Designing a helical minibinder against a DsrE family protein

How do you grip a surface where greasy side chains, charges and exposed backbone groups all sit side by side? That is the problem at this site on the DsrE family protein from Pygmaiobacter massiliensis. Covering its hydrophobic parts also strips water from their polar neighbours, which then need new partners.

The target sequence is: MIKAVFHIDDAERWQMVFKNVENLLAYYADKSELAQIEIVSNGNAVVPLAQKDVAFSAAVETLTQKDVLVCACANALRGWEISAKDLLPNVNIVPAGVVELVEKQRDGYAYIKP

The starting binder, 75 residues long, is: PPPPSAASLREMLAWLRRQLRHPLRQIEEVEAEAAAGGGDPEEAEQRREQLEAWKKRVYRIRRRMRAVRRMLRQQ

Co-folded model of the target and the binder:
Amino acid sequence: MIKAVFHIDDAERWQMVFKNVENLLAYYADKSELAQIEIVSNGNAVVPLAQKDVAFSAAVETLTQKDVLVCACANALRGWEISAKDLLPNVNIVPAGVVELVEKQRDGYAYIKP
Amino acid sequence: PPPPSAASLREMLAWLRRQLRHPLRQIEEVEAEAAAGGGDPEEAEQRREQLEAWKKRVYRIRRRMRAVRRMLRQQ
Repeated sequence: MIKAVFHIDDAERWQMVFKNVENLLAYYADKSELAQIEIVSNGNAVVPLAQKDVAFSAAVETLTQKDVLVCACANALRGWEISAKDLLPNVNIVPAGVVELVEKQRDGYAYIKP
Repeated sequence: PPPPSAASLREMLAWLRRQLRHPLRQIEEVEAEAAAGGGDPEEAEQRREQLEAWKKRVYRIRRRMRAVRRMLRQQ
């Protein structure tokens, strides 16, 4: 079982995060190894998760169909005045992004910030 | 390549169970709002669309959990 937590805090980095997550999934799927992958967004990276862009929404949906957990920091959402109902339905909210990052690293997740 | 271990499959099952928490909470909140009534027709339609999307996600996660449980029984 491989475990990775991706940290994104800049909305311009989403394409790189998507690409890296897809590459990681493909590599370990070829090895028949289970993967637990989480994306934790804070800063302005939470903004695209509420914009309902068709291509972005499809990319998130594709990842969540592969059991990738996509998270938005509640503090960042509040700072951008984004409510839970504005988010894509396959995005989870965590109380504090930094705490989620720390806890996942304690649980043996590799930390990756593309 | 060797099949996943029982320990890995149990970790995956716990992982999938955690993914259920948020969409189930959202379904409860939307259903409570609908039971309270009120709101304009556009908000009601948005709530129905969101509810369908979260229910679809719950269904997919549960289907995946059933597959993992089947693999555990084969260990």

All the structures and outcomes here come from computer predictions, and none has been confirmed by experiment.

At the start, the binder's first helix runs across the target from M1 and L34, past Q36, D67 and L69, to N92 and I93. Its second helix meets the target around T64, Q65, D67, K85 and P89. Each trial makes one swap in the baseline, meaning the best design so far, and is judged against it.

Trial 1 is R57K, in the binder's second helix, where the arginine only grazes target N90. Should this swap be made, recognition of the target is predicted to deteriorate, so R57 stays. The lysine brushes target T64 and N90, while binder W15 loses its hydrogen bond to the backbone of target D67 and binder L16 loses contact with that residue. Charge is conserved, so the cost may come from a shift in how the helices sit.

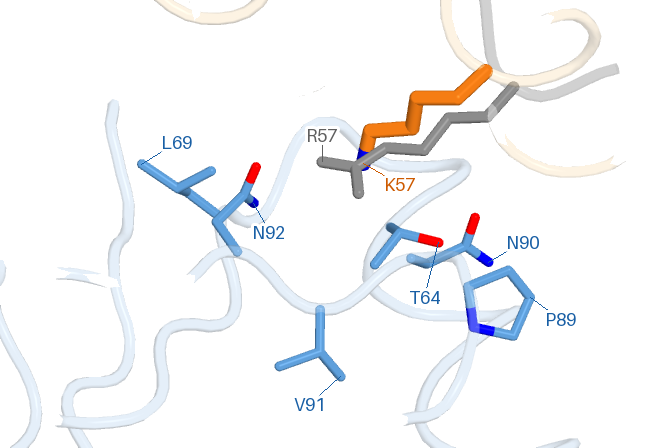
R57K near target T64, P89 and N90, with the old side chain in gray, the new one in orange and target residues in blue. In every panel, a dashed line is a polar contact in that particular model; the text follows the consensus of the predictions, so the two can differ.

Trial 2, R57L, puts a hydrophobic side chain in place of that same arginine beside target N90. Upon this swap, the complex is expected to form far less readily. No reliable bound arrangement emerges. Both replacements lack arginine's guanidinium group, which may matter, though its faint contact doesn't explain so large a loss.

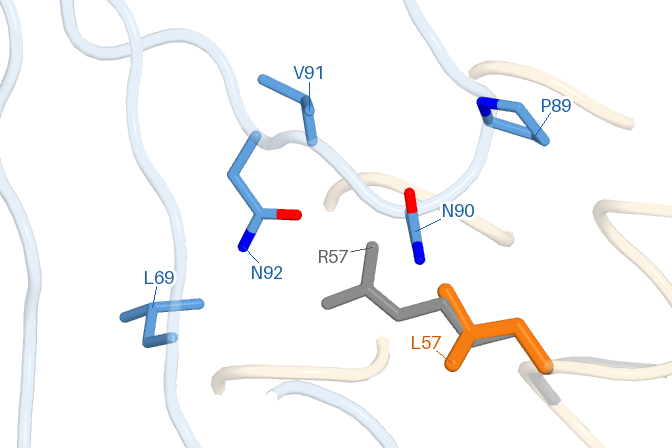
R57L laid onto the earlier design's pose, near target P89, N90 and N92.

Trial 3 is W15F, in the first helix. The tryptophan rests against target Q36, I37, L69 and Y109 and hydrogen bonds to the backbone of D67. The way I see it, this is a predicted gain for binding, and F15 joins the baseline. Phenylalanine keeps only the contacts with target Q36 and L69, and binder P1 comes away from target K31. Lost contacts don't account for a gain, but perhaps the smaller ring sits more comfortably against these strands.

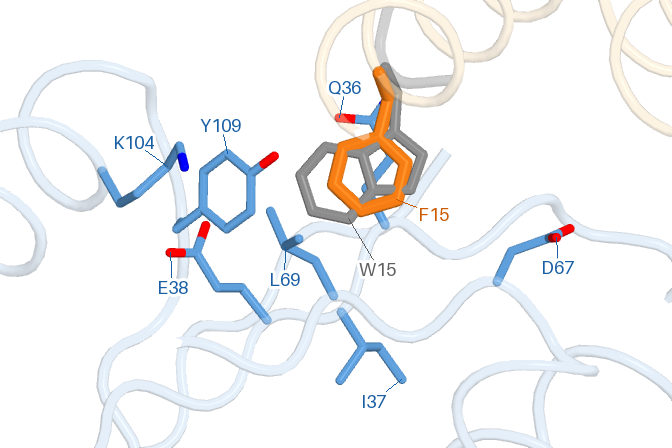
W15F among target Q36, I37, D67, L69 and Y109.

Trial 4 is Q74R, at the far end of the second helix, where the glutamine has no lasting contact with the target. The computed binding verdict is steady, and Q74 stays. The arginine finds no partner either. Elsewhere, binder R60 trades its salt bridge to target D67 and its hydrogen bond to the backbone of target T64 for a salt bridge to target E61, suggesting that it can change partners cheaply.

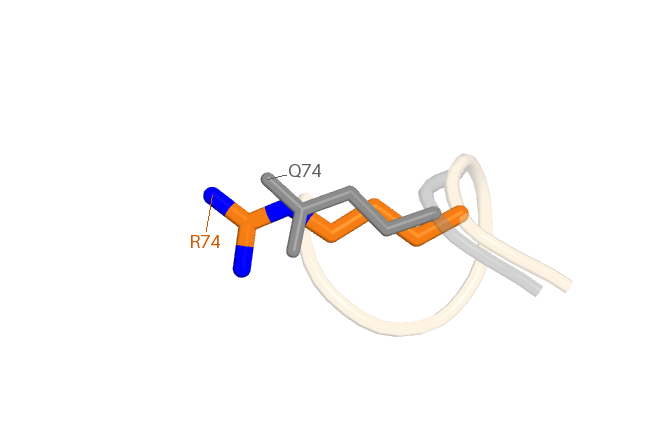
Q74R, with no target residue near enough to be drawn.

Trial 5, L9V, shortens a first-helix leucine that just skims target L34. The variant behaves in the prediction as a severely compromised binder and is dropped. It has no dependable placement on the target. Such a light contact hardly explains that, but valine branches at its beta carbon and is a poorer helix former, so the binder's own structure may suffer.

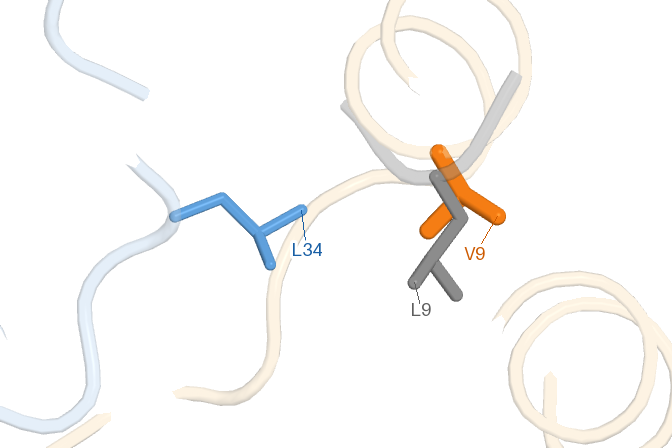
L9V beside target L34.

Trial 6 is Q19N. This first-helix glutamine hydrogen bonds to the backbone of target D67 and leans on L69. What the swap does, basically, is sharply reduce predicted binding, so Q19 stays. Asparagine still touches target L69 but loses the hydrogen bond, probably because it is one methylene shorter. Binder R57 also leaves target N90, and binder R60 changes partners as in trial 4. That exchange was harmless there, which makes the missing Q19 bond the likelier cause.

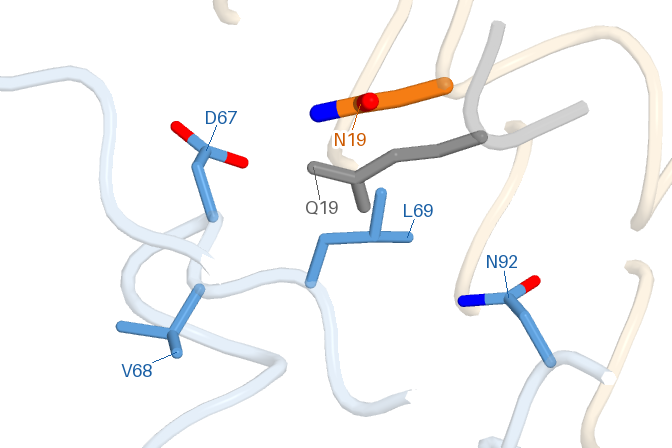
Q19N with target D67, V68, L69 and N92.

Trial 7, R18M, removes a first-helix positive charge that lies near another, target K104. Should this swap be made, recognition is expected to continue essentially unaltered, and the baseline keeps R18. Methionine makes no persistent contact with the target. Any relief from repulsion seems to be small or offset by something else.

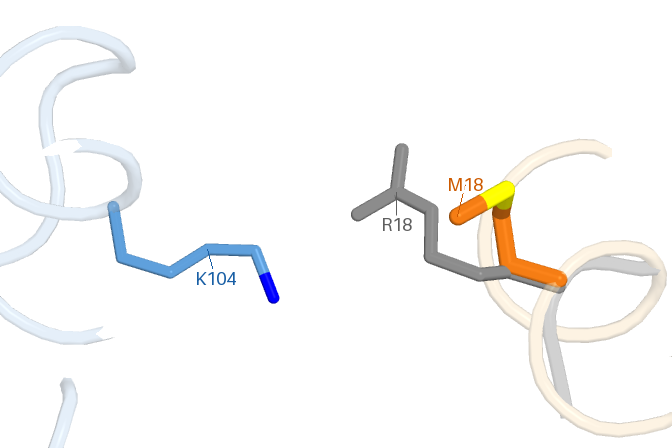
R18M near target K104.

Trial 8 is M12Q, at a first-helix methionine that lies against target L34. Upon this swap, the modelled complex forms much less readily, and the baseline stands. The prediction cannot settle on a bound position. Glutamine is close to methionine in size, so the likely trouble is a polar amide facing a hydrophobic leucine.

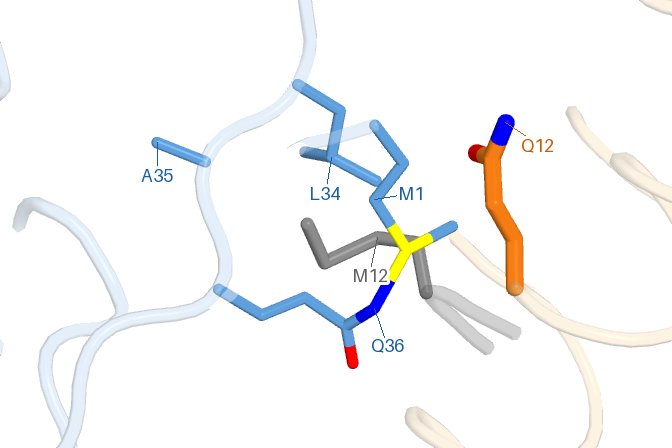
M12Q with target M1, L34, A35 and Q36.

Trial 9 is R64H, in the second helix, where the arginine forms a salt bridge with target D67. As I read the prediction, this is a large loss for binding, so R64 stays. There is no trustworthy complex to inspect. Histidine is shorter and mostly uncharged at neutral pH, so it presumably cannot replace the ion pair.

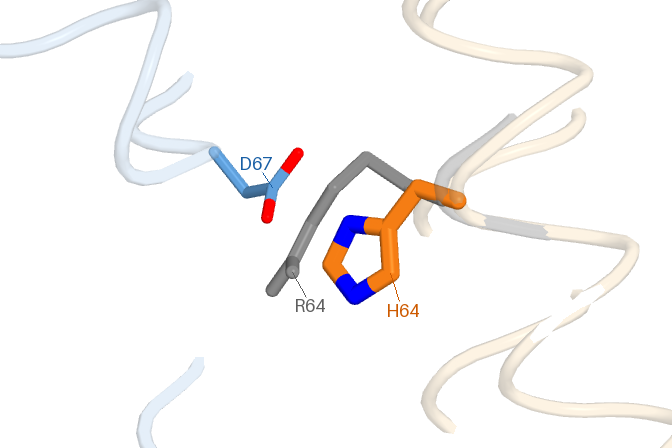
R64H beside target D67.

Trial 10 is E11P. This first-helix glutamate touches target M1, forms a salt bridge with K3 and has a backbone hydrogen bond to Q36. The predicted binding verdict is much worse, and E11 stays. The variant finds no convincing position on the target. Proline removes both the charge and the backbone NH that a helix needs, and this trial cannot separate the two effects.

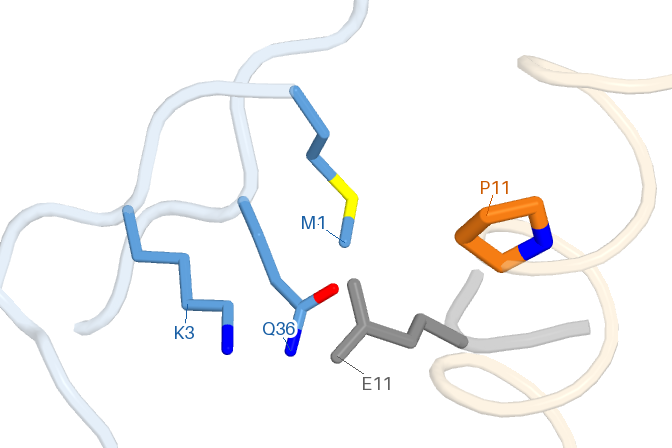
E11P with target M1, K3 and Q36.

Trial 11, F15Y, adds a hydroxyl to the ring that sits on target Q36 and L69. The variant is modelled as a badly compromised binder, so F15 remains. How it would dock is left unresolved. Possibly the hydroxyl crowds the site, or is buried without a hydrogen bonding partner.

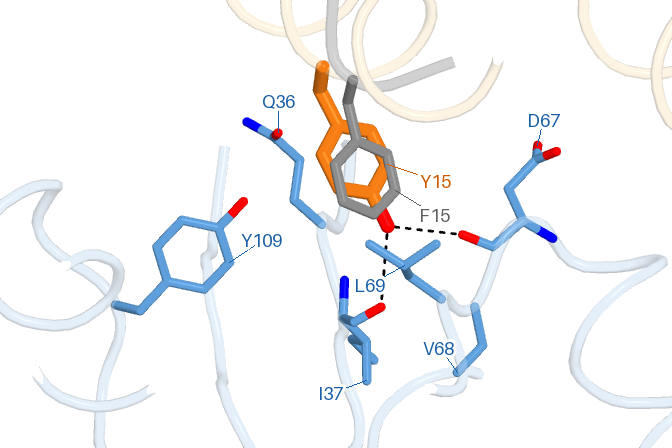
F15Y among target Q36, I37, D67, L69 and Y109.

Trial 12, L9I, returns to the leucine at the edge of target L34. In essence, the swap greatly reduces computed binding, and L9 stays. Again no clear bound structure appears. Isoleucine matches leucine in size but shares valine's beta branch, which strengthens the suspicion that shape or helix preference matters here.

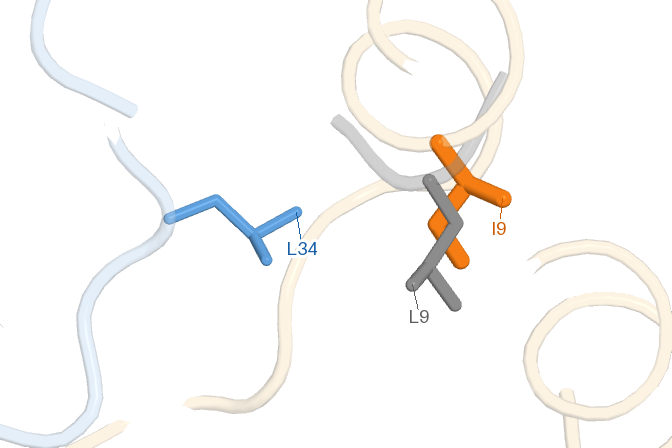
L9I beside target L34.

Trial 13 is F15T, which gives the binder a small polar side chain where the ring meets target Q36 and L69. Should it be made, recognition is predicted to deteriorate steeply, so the baseline holds. The binder can no longer be placed with confidence. Threonine probably covers too little of this surface, and it is also less suited to a helix.

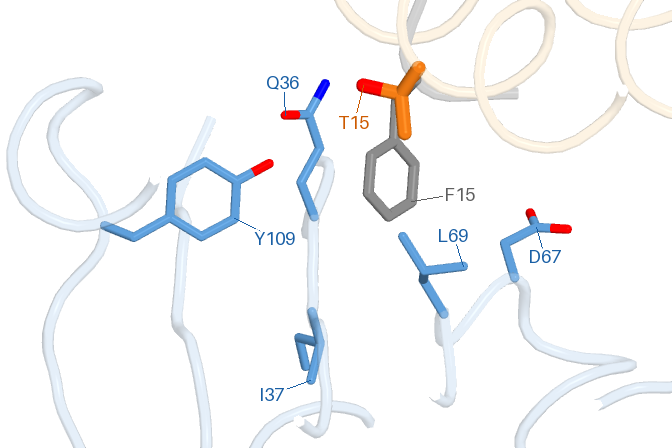
F15T laid onto the earlier design's pose, with target Q36, I37, L69 and Y109.

Trial 14, M12F, puts an aromatic ring in place of the methionine that touches target L34. Upon this swap, the complex is predicted to form far more readily, and F12 joins F15 in the baseline. The ring contacts target M1, L34, Q36 and D67. Binder P1 moves from target S32 to K31, and binder E11 gives up its backbone hydrogen bond to target Q36. A broad, rigid, nonpolar side chain seems to fill the space between these loops well enough to outweigh that loss, which also fits the poor showing of glutamine.

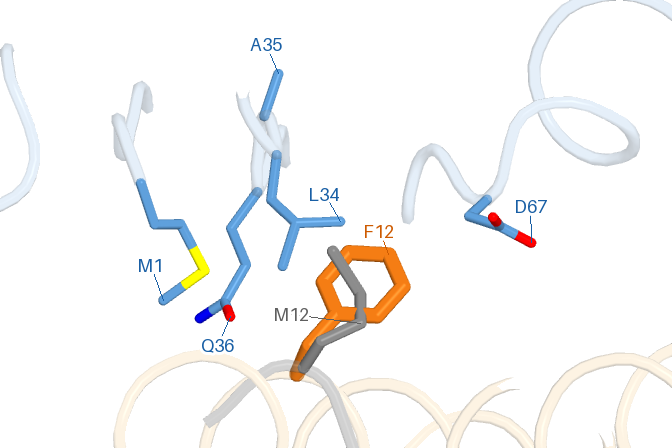
M12F among target M1, L34, Q36 and D67.

Trial 15 is S8D, early in the first helix, where the serine makes only glancing contact with target M1 and L34. To my eye, this is a non-event for predicted binding, and S8 stays. Aspartate rests against target M1 and hydrogen bonds to its backbone. The new bond may only repay the cost of pulling water off a carboxylate.

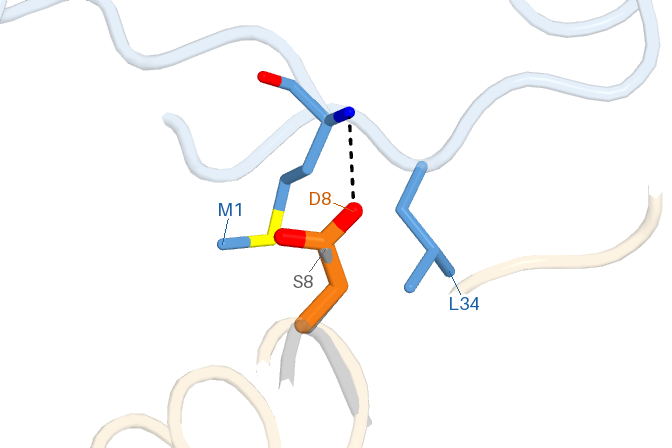
S8D with target M1 and L34.

Trial 16, R64Q, puts a neutral amide where the binder's arginine lies against target D67 and pairs with its charge. The modelled verdict on binding is far worse, so R64 remains. No credible docking results. Glutamine can donate hydrogen bonds, yet it fails as histidine did, pointing to a need for positive charge, reach or both.

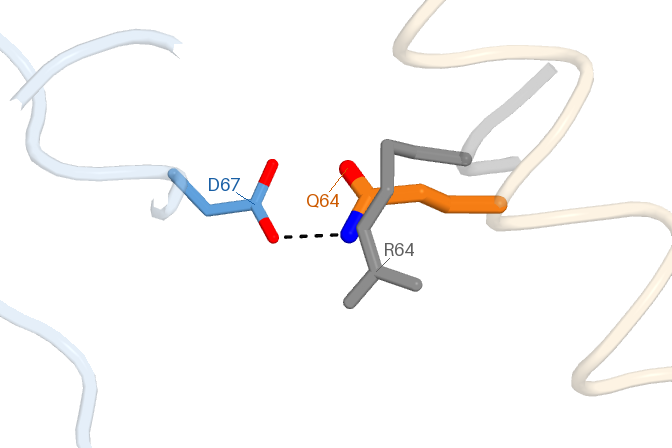
R64Q beside target D67.

Trial 17 is F15L, exchanging the ring on target Q36 and L69 for an aliphatic side chain. The variant comes out as a much weaker predicted binder and is set aside. Its position on the target is uncertain. Leucine is hydrophobic and a good helix former, so what is missing is probably the flat face and length of the phenyl ring.

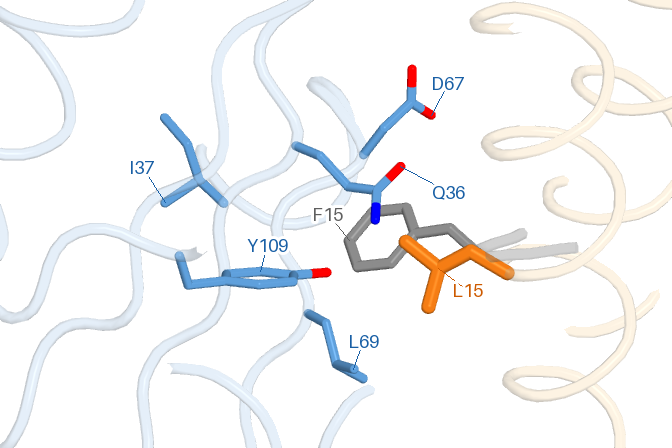
F15L laid onto the earlier design's pose, with target Q36, I37, L69 and Y109.

Trial 18, Q46N, shortens a second-helix glutamine that has no regular partner on the target. What it does, basically, is leave expected binding about where it was, and Q46 stays. Asparagine likewise stays out of the interface, which probably explains the tolerance. Binder W54 picks up a contact with target K85, to no evident benefit.

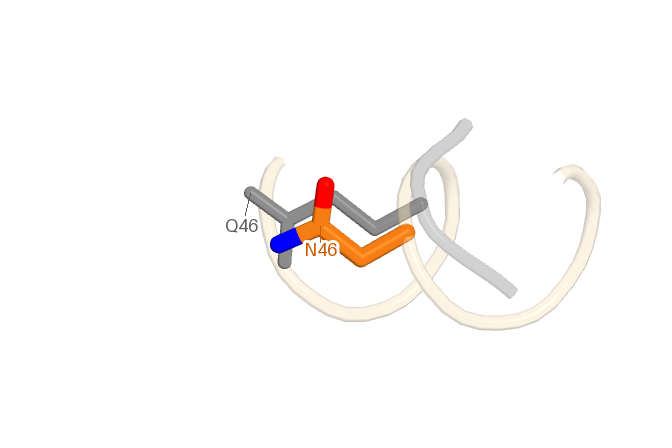
Q46N, with no target residue close enough to appear.

Trial 19 is W54L, at a second-helix tryptophan lying against target P89. Should this swap be made, recognition is predicted to continue much as before, and the baseline keeps W54. Leucine still touches target P89, while binder R57 gains hydrogen bonds to the backbone of that proline and to target N92. Either a smaller hydrophobic group is enough here, or the new bonds make up the difference.

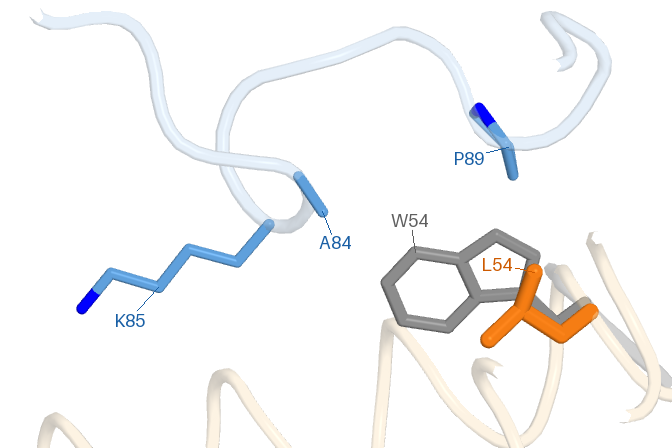
W54L with target A84, K85 and P89.

The best design overall is W15F+M12F, which is predicted to bind far better than the starting design and has a confidently modelled interface.

Its sequence is: PPPPSAASLREFLAFLRRQLRHPLRQIEEVEAEAAAGGGDPEEAEQRREQLEAWKKRVYRIRRRMRAVRRMLRQQ

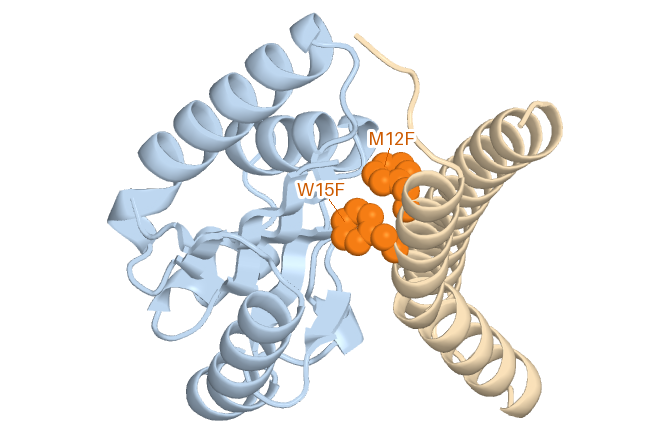
The whole final complex, with the target in pale blue, the binder in pale orange and the side chains changed by W15F+M12F as orange spheres.

So what does this target want? The predictions favor phenyl rings on neighbouring turns of the binder's first helix, with F12 spanning target M1, L34, Q36 and D67, and F15 covering target Q36 and L69. Fit appears to count for more than bulk. At binder position 15, tryptophan does worse, and tyrosine, leucine and threonine far worse. At position 12, phenylalanine does much better than methionine, and polar glutamine is one to avoid.

Around the rings, the predictions favor long polar side chains that hold target D67, with binder Q19 reaching its backbone and binder R64 pairing with its carboxylate. Avoid shortening the first or neutralizing the second. They also favor keeping binder E11 opposite target K3, although only proline is tested against it.

Finally, the predictions favor leaving binder L9 and R57 alone despite their modest contacts: avoid valine and isoleucine at 9, and lysine and leucine at 57. Binder positions 8, 18, 46, 54 and 74 each accept the one swap tried with little change in predicted binding, so they look like the places with room to vary. Be careful with binder R18, though, since its trial predates F12 and in the final model it forms salt bridges with target E38 and E100.